User: The target is a polysaccharide biosynthesis protein with a CapD-like domain, from Nitrososphaerota. How does this 88-residue minibinder sit on it?

Target: MSKTKQKTAMTKELKNKSILVTGGAGSIGSALVEKLLEFPIQSVRVFDNNEYALAKLNKKLKDSRLRIILGNILDQDRVSIACDEIDIVFHLAAIKNIEISEFNPIETIDTNVNGTVNMIKMLIEKKPKKFINISTDKAADASTLYGNTKQLGERLTSWAGSHTYPRTKTATVRFGNVIESRGNVFEIWNEEKSKNKPLSITEPSMKRYFIHANEVVDFILTGLLLAKKGEIFIPKMKKFNIKQLADKISKSQRIIGLRQGEKLEEILLNSDEKSKATEKNDMWVIEPNKGKLVR

Starting binder: MTKKEAIKKLKKIVEKFAEKYGVDDLRVSFYQAIVEALMSKGIDKVSDVDYVREKLKQMESYLGIEDPEGDKEFFSVLDEYREAVKKS

Folding the sequences together gives this model.
Amino acid sequence: MSKTKQKTAMTKELKNKSILVTGGAGSIGSALVEKLLEFPIQSVRVFDNNEYALAKLNKKLKDSRLRIILGNILDQDRVSIACDEIDIVFHLAAIKNIEISEFNPIETIDTNVNGTVNMIKMLIEKKPKKFINISTDKAADASTLYGNTKQLGERLTSWAGSHTYPRTKTATVRFGNVIESRGNVFEIWNEEKSKNKPLSITEPSMKRYFIHANEVVDFILTGLLLAKKGEIFIPKMKKFNIKQLADKISKSQRIIGLRQGEKLEEILLNSDEKSKATEKNDMWVIEPNKGKLVR
Amino acid sequence: MTKKEAIKKLKKIVEKFAEKYGVDDLRVSFYQAIVEALMSKGIDKVSDVDYVREKLKQMESYLGIEDPEGDKEFFSVLDEYREAVKKS
């Protein structure tokens, strides 16, 4: 689909729609909100537990269609209120730090699993038109608690889609690391360089998929257009060697070793998924509910 | 039974359920998430184990996907893990 045809289709999809973005004050969430406001939407509600980030977003955007909601995804009553008369849900709220998740398993399960279950229940009850779950490449090889909770979020989304289609269409968008995200390696390296410290390199052979925030947002919106019955959409992304990226920033470097739960290389799809996925020009599509009917 | 031995048994039960119900089955995925939580650094009290158990039951009930027979098998070994935590 050409960019002009895709923009026209997206305008029709979003026209006069009321939208909820959980985790909408975060790095990707705020970029998504900003993009949505370029369309003739009715409103966008940003549901987030970070008061400072919500205030900053509201001040930056100054749009009367933007409504900030301070709340916790674990509060079922608050989620129910936030979901009233919503047409489209983008679910981004999660604990994202692997190391923190390994030391805080109860909180990780609560936020990433219970929070998603709360959203799925409200999806079933409130029947928005579409629900898009945002996932991570770490869900493909779920060898960490974080990865497992995100993989479970994908399966919950697909399970919900098998029960709600066609009244509510669901999908997951899975992608790797976002260059502009807070707390990522680039933010850490920039801070270290500004303090005249050596760049911390986990391992010289480490590789990661990276994508720019604007490309991710465009892909999330593509996933919205294509969503039907719990598909997983995965963009084709470029893999980078971490040391080669660090070399472009500073020659002063220190090897610190792998942290709890880290891998030398992440994958976008595991071998089982690759055998089931449909490859398209710019993405892979996994269809967990292909050929299934649910009563 | 030791914590390590209990985790090994729980992993085998999850593998058995994955063979029976499919690797991407939602119930199997809930059990797997519990096993990963137990292998993490933050489950070190009896109350932590009890919390994770109760949350699994609550989520399965909330979604209408309860598995009493699987629960019986899985939780019997989880109780052995709980006893190991109590003694440590």
């Amino acid at each position: 689909m050409s960019k002009t045809k895709q923009k026209t289709a997206m305008t029709k999809e979003l026209k006069n729609k009321s939208i909820l973005v959980t985790g909408g004050a975060g790095s990707i969430g705020s970029a998504l909100v900003e993009k949505l406001l370029e369309f003739p939407i009715q409103s966008v509600r940003v549901f987030d537990n970070n008061e400072y980030a919500l205030a900053k977003l509201n001040k930056k955007l100054k749009d009367s269609r933007l409504r900030i909601i301070l709340g916790n995804i674990l509060d079922q009553d608050r989620v129910s209120i936030a979901c009233d008369e919503i047409d489209i849900v983008f679910h981004l709220a999660a604990i994202k730090n692997i190391e923190i998740s390994e030391f805080n398993p109860i909180e990780t399960i609560d936020t990433n699993v219970n929070g998603t279950v709360n959203m799925i229940k409200m999806l079933i009850e409130k029947k928005p038109k579409k629900f898009i779950n945002i996932s991570t490449d770490k869900a493909a090889d779920a060898s960490t608690l974080y990865g497992n909770t995100k993989q479970l979020g994908e399966r919950l989304t697909s399970w919900a889609g098998s029960h709600t289609y066609p009244r509510t269409k669901t999908a997951t968008v899975r992608f790797g690391n976002v260059i502009e995200s807070r707390g990522n390696v680039f933010e850490i390296w920039n801070e270290e360089k500004s303090k005249n410290k050596p760049l911390s390199i986990t391992e010289p052979s480490m590789k990661r998929y990276f994508i720019h925030a604007n490309e991710v947002v465009d892909f999330i919106l593509t996933g919205l257009l294509l969503a039907k019955k719990g598909e997983i959409f995965i963009p084709k992304m470029k893999k980078f060697n971490i040391k080669q990226l660090a070399d472009k920033i500073s020659k002063s470097q220190r090897i610190i070793g792998l942290r709890q739960g880290e891998k030398l290389e992440e994958i976008l799809l595991n071998s089982d998924e690759k055998s089931k996925a449909t490859e398209k020009n710019d993405m892979w599509v996994i269809e967990p509910n292909k050929g299934k009917l649910v009563r | 039974m030791t914590k390590k031995e209990a985790i090994k048994k729980l992993k085998k039960i999850v593998e058995k359920f994955a063979e029976k119900y499919g690797v991407d089955d939602l119930r199997v995925s809930f059990y797997q998430a519990i096993v990963e939580a137990l292998m993490s650094k933050g489950i070190d009290k009896v109350s932590d184990v009890d919390y994770v158990r109760e949350k699994l039951k609550q989520m399965e009930s909330y979604l209408g996907i309860e598995d009493p027979e699987g629960d019986k098998e899985f939780f019997s070994v989880l109780d052995e893990y709980r006893e190991a935590v109590k003694k440590s």

Model: All structures here are predicted, and the binding outcomes are computed from them, not measured. On binder helix 2, Leu26 and Phe30 cover a patch formed by target Val113, Leu152, Arg155, Leu156 and Trp159. In the following loop, Lys41 forms a backbone hydrogen bond with target Glu102. Helix 3 runs along target Ile106, Asp110, Val117 and Lys121.

Residues numbered above 100 belong to the target, the others to the binder. Each variant is built on the reference, the best design so far, and compared with it.

User: What does A37L/K55I do?

Model: Ala37 in helix 2 grazes Pro105, Ile109 and Leu145, while Lys55 in helix 3 brushes Asp110 and Asn114. Predicted affinity is far lower. Leu37 meets Leu145 and Ile55 meets Ile109, but the binder shifts and Leu26 loses Arg155 and Leu156. The new side chains may not fit the original seating.

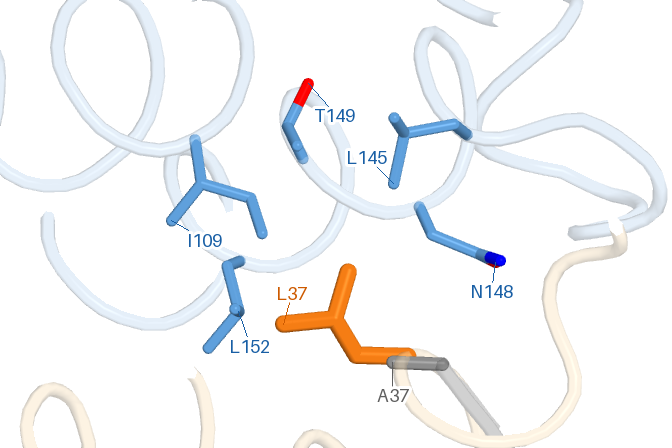
A37L near target Ile109 and Leu145, with the old binder overlaid on the new pose (old side chain gray, new orange, target blue). Throughout, dashed lines are the polar contacts of just the one model drawn; only those that persist from model to model count as bonds in the text.

User: And F30T/A33Y/K41Y/Y62W?

Model: Phe30 lies against Val113, Leu152 and Leu156, and Ala33 skims Ile109, Leu145 and Leu152. Lys41 contacts Glu102 and Phe103, and Tyr62 contacts Val117 and Lys121. Computed binding goes down sharply. No reliable placement emerges, so blaming the lost phenyl ring or added bulk is guesswork.

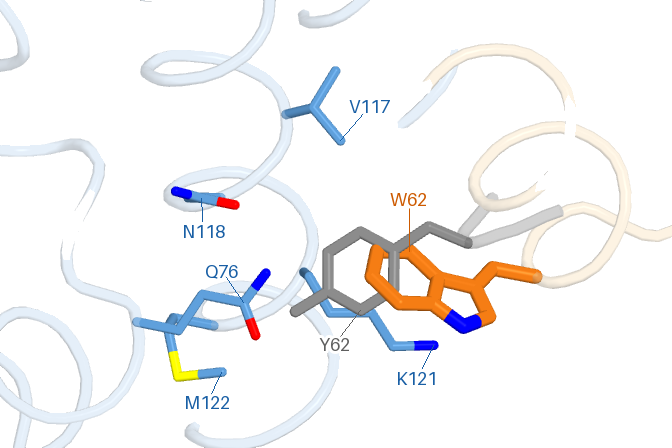
Y62W overlaid on the reference pose, near target Val117 and Lys121.

User: What about L26V/E36Y/Y51E/L63Y?

Model: Leu26 touches Arg155, Leu156 and Trp159, and Glu36 touches Leu145 and Asn148. In helix 3, Tyr51 hydrogen-bonds to Asp110, and Leu63 rests on Val117 and Trp159. This variant comes out far behind in the prediction. Its position is uncertain, though Glu51 could be repelled by Asp110.

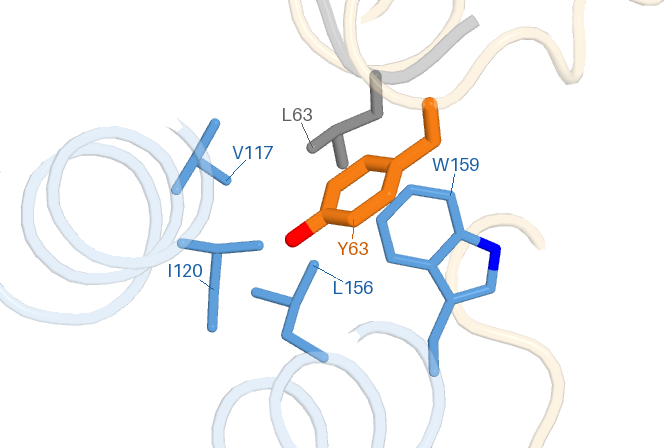
L63Y overlaid on the reference pose, near target Val117 and Trp159.

User: How does D24S/A37K/Y51R/L63F fare?

Model: Loop residue Asp24 lightly touches Arg155 and Lys276, and Ala37 grazes Ile109. Tyr51 sits on Ile106 and Asp110, Leu63 on Val117 and Trp159. Predicted affinity is much lower, and the complex has no dependable arrangement. Placing charged Lys37 among nonpolar residues is one possible cause.

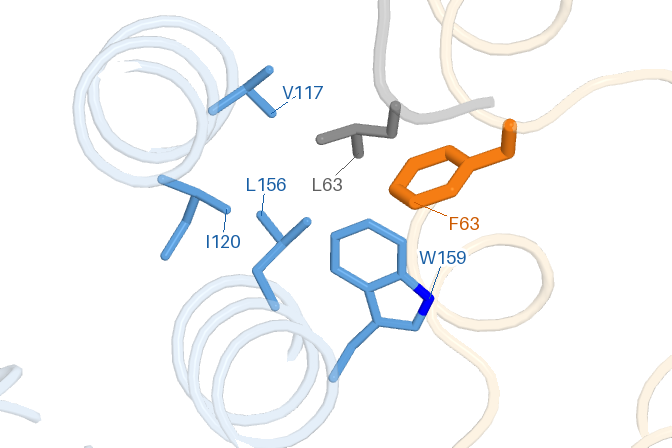
L63F overlaid on the reference pose, near target Leu156 and Trp159.

User: What happens with F30L/D48Y?

Model: Phe30 spans Val113, Leu152 and Leu156, and Asp48 in helix 3 touches Ile106. Computed binding goes down. Tyr48 keeps Ile106, but Leu30 retains only Leu152, suggesting that leucine is too small for this hydrophobic patch.

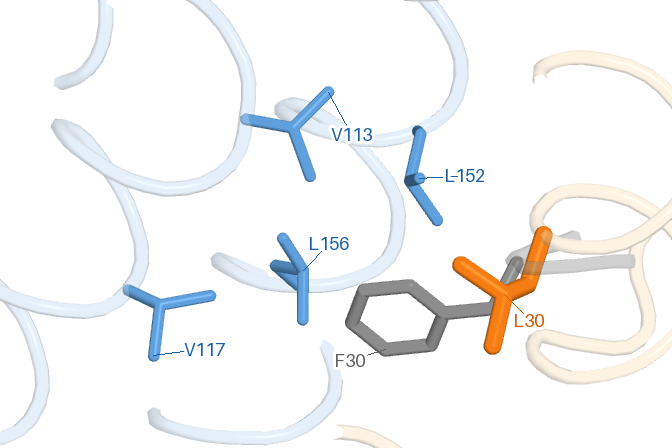
F30L with target Val113, Leu152 and Leu156.

User: And F30R/Y51L/K55L/Y62D?

Model: Phe30 covers that patch, Tyr51 bonds to Asp110, Lys55 brushes Asp110 and Asn114, and Tyr62 leans on Val117 and Lys121. The variant comes out behind in the prediction. Asp62 gains a salt bridge to Lys121, and Leu55 meets Ile106, Ile109 and Asp110. However, Arg30 hardly reaches Leu152 and Leu51 lacks the hydrogen bond, losses that probably outweigh the gains.

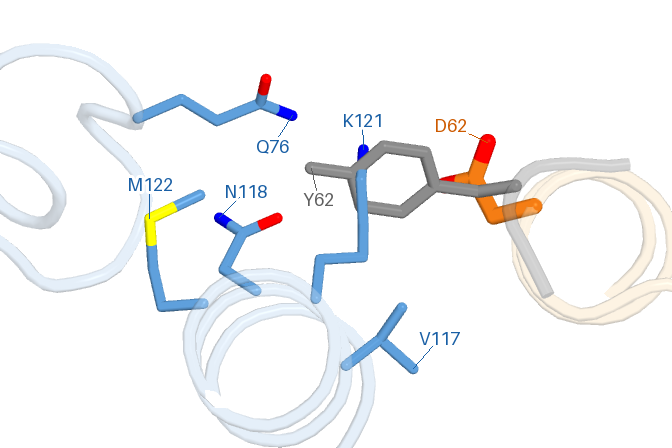
Y62D with target Val117 and Lys121.

User: What does V23P/L63F do?

Model: Val23, in a loop, bonds through its backbone to Arg155, and Leu63 touches Val117 and Trp159. Predicted affinity is higher, making this the reference. Pro23 keeps the bond, and Phe63 adds Leu156, although Tyr62 loses Val117 and Ile65 loses Trp159. The ring may fill the hydrophobic site better and proline may stiffen the loop, but their contributions cannot be separated.

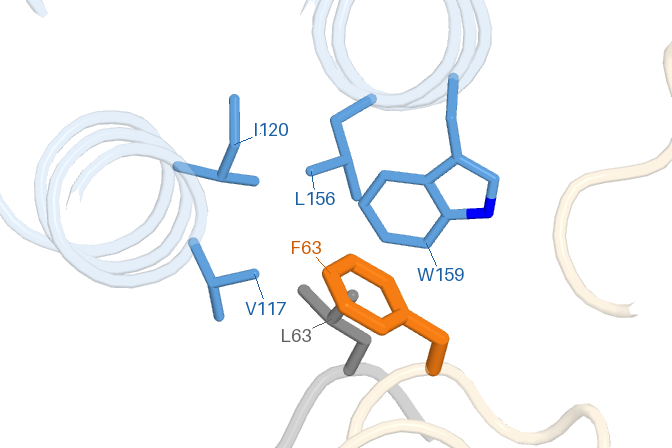
L63F with target Val117, Leu156 and Trp159.

User: How about I43V/D48Y?

Model: Loop residue Ile43 rests on Pro105 and Ile106, and Asp48 on Ile106. Computed binding goes down. Tyr48 still touches Ile106, whereas the shorter Val43 makes no consistent contact. That loss could explain it, though Tyr48 has now appeared in two losing variants.

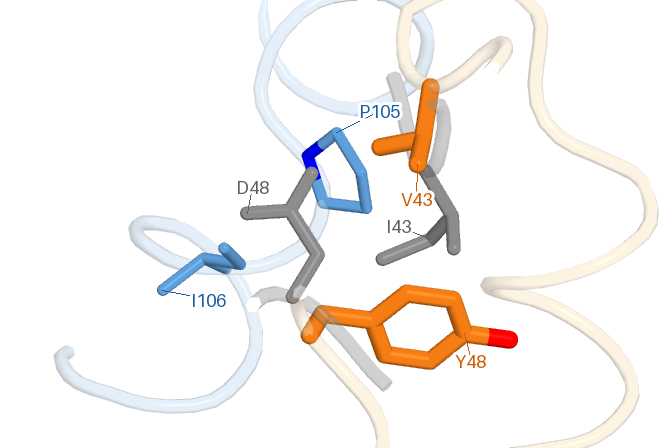
I43V/D48Y with target Pro105 and Ile106.

User: And D24E/F30N/E36D/F63L?

Model: In this reference, Asp24 forms salt bridges with Arg155 and Lys276. Phe30 touches Leu152, Glu36 touches Leu145 and Asn148, and Phe63 spans Val117, Leu156 and Trp159. Predicted affinity is lower. Glu24 bridges only to Lys276, Asn30 scarcely meets Leu152, Asp36 hydrogen-bonds to Asn148 but loses Leu145, and Leu63 keeps only Trp159. Thinner hydrophobic coverage is a likely cause.

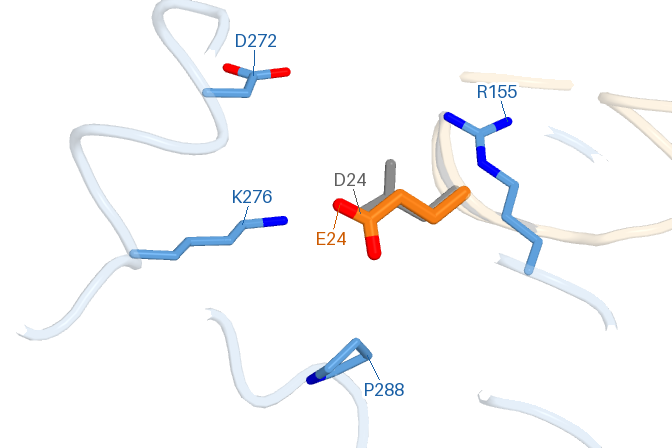
D24E with target Arg155, Asp272 and Lys276.

User: What comes of P23R/L26Y?

Model: Pro23's backbone bonds to Arg155, and Leu26 nestles against Arg155, Leu156 and Trp159. The pair comes out behind in the prediction. Both new residues keep those partners, so the contacts do not explain the result.

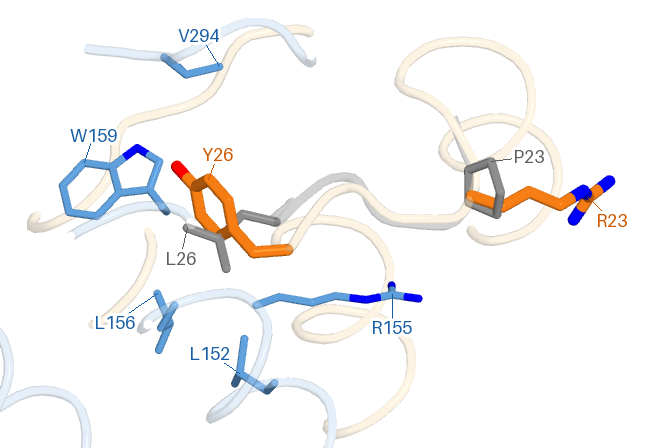
P23R/L26Y with target Arg155, Leu156 and Trp159.

User: What about A37P/S40A?

Model: Ala37 grazes Pro105, Ile109 and Leu145, and loop residue Ser40 lies against Glu102 and Pro105. Computed binding goes down. Pro37 presses on Ile109 and Leu145, while Ala40 only skims Glu102. Proline may distort helix 2 and displace the loop.

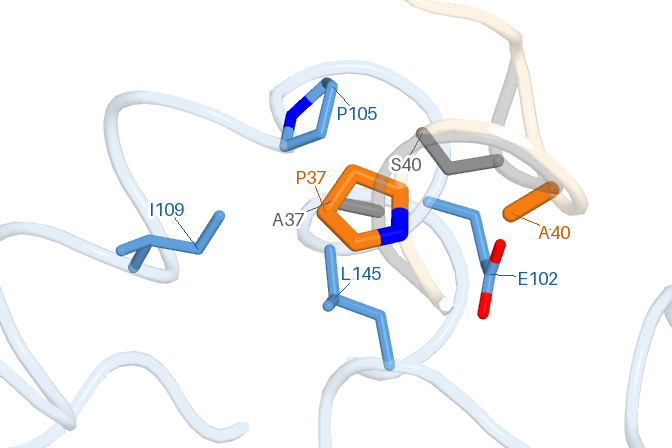
A37P/S40A with target Glu102, Pro105, Ile109 and Leu145.

User: And Q32R/S40A/I43L/D48Q?

Model: Gln32 in helix 2 just reaches Asn148. Ser40 touches Glu102 and Pro105, Ile43 touches Pro105 and Ile106, and Asp48 touches Ile106. This variant comes out ahead in the prediction, and all four substitutions join the reference. Arg32 settles against Asn148, Ala40 and Gln48 keep their predecessors' partners, and Leu43 holds Pro105. Phe30 also regains Val113. A closer seating of helix 2 may help, but no substitution can be credited alone.

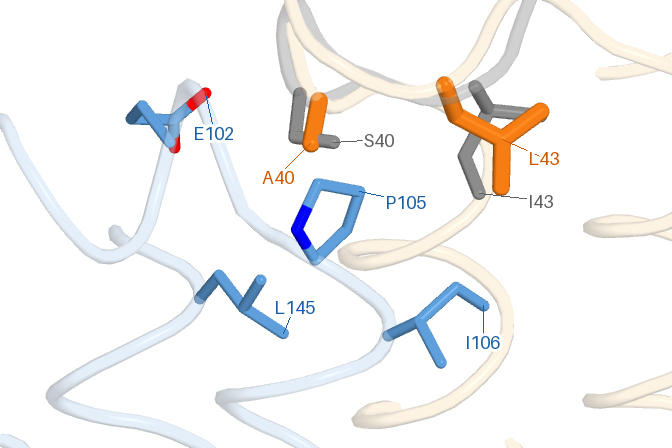
S40A/I43L with target Glu102, Pro105 and Ile106.

User: How does A37L/A40E/Y51F/Y62M fare?

Model: Ala37 now contacts Ile109, Ala40 contacts Glu102 and Pro105, Tyr51 bonds to Asp110, and Tyr62 leans on Lys121. Predicted affinity is far lower, and the binder cannot be placed reliably. Crowding at 37, repulsion between Glu40 and Glu102, and loss of Tyr51's hydroxyl are all plausible reasons.

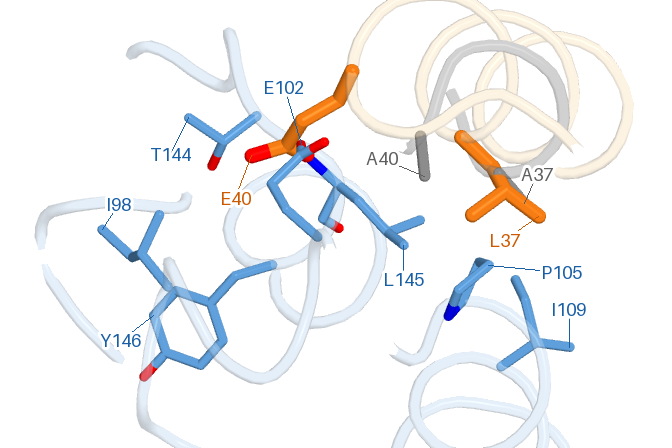
A37L/A40E overlaid on the reference pose, near target Glu102, Ile109 and Leu145.

User: What happens with P23V/D25P/F30L/A40Q?

Model: Loop residues Pro23 and Asp25 brush Arg155, Phe30 covers Val113, Leu152 and Leu156, and Ala40 meets Glu102 and Pro105. Computed binding goes down steeply. Pro25 gains a backbone bond to Arg155 and Gln40 adds Leu145, but Val23 has no stable contact and Leu30 keeps only Leu152. Asp24 also loses both salt bridges, so a reshaped loop may compound the loss of the ring.

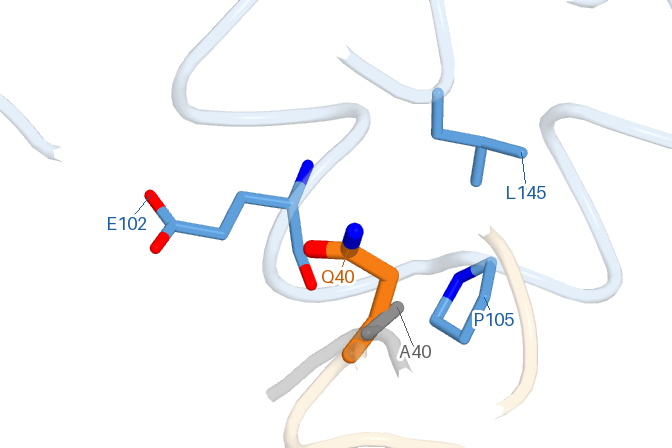
A40Q with target Glu102, Pro105 and Leu145.

User: And E36L/K41P?

Model: Glu36 lies along Thr144, Leu145 and Asn148, while Lys41 touches Phe103 and bonds to Glu102's backbone. Predicted affinity is lower. Leu36 trades Thr144 for Ser143, and Phe30 loses Leu156. Pro41 touches Glu102, Phe103 and Gln260 without the backbone bond, probably because proline has no amide hydrogen to donate.

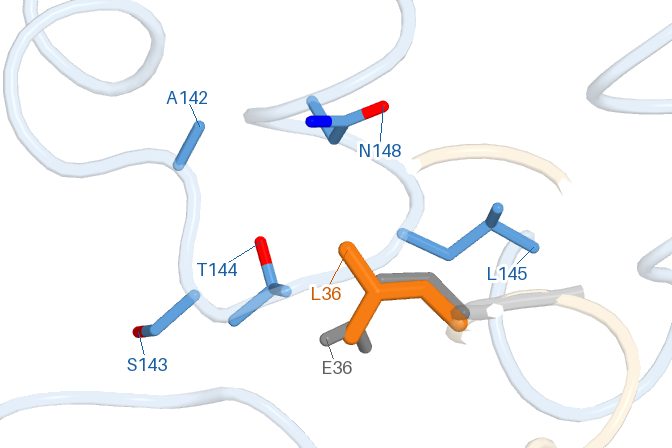
E36L with target Ser143, Thr144, Leu145 and Asn148.

User: Which design is best overall?

Model: The one carrying V23P/Q32R/S40A/I43L/D48Q/L63F, whose predicted affinity is higher than the starting design's and whose interface is modelled with confidence.

Final binder: MTKKEAIKKLKKIVEKFAEKYGPDDLRVSFYRAIVEALMAKGLDKVSQVDYVREKLKQMESYFGIEDPEGDKEFFSVLDEYREAVKKS

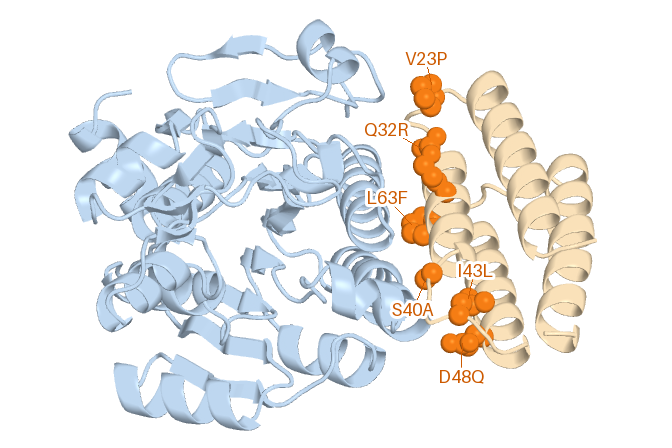
The final complex, with the target pale blue, the binder pale orange and the side chains changed from the start as orange spheres.

User: What does this target want from a binder?

Model: The predictions favor a hydrophobic core of Leu26, Phe30 and Phe63 over target Val113, Val117, Leu152, Leu156 and Trp159. Around it they favor polar anchors: Asp24 paired with Arg155 and Lys276, Tyr51 bonded to Asp110, and the backbone of residues 41 and 42 bonded to Glu102. Long side chains at 32 and 36 reach Asn148, small ones suit 37 and 40, and leucine at 43 covers Pro105.

They disfavor variants that replace Phe30 or Tyr51, enlarge Ala37, shorten residue 43, put tyrosine at 48, or introduce proline at 25, 37 or 41. Every variant combines substitutions, so these preferences for individual positions remain inferences.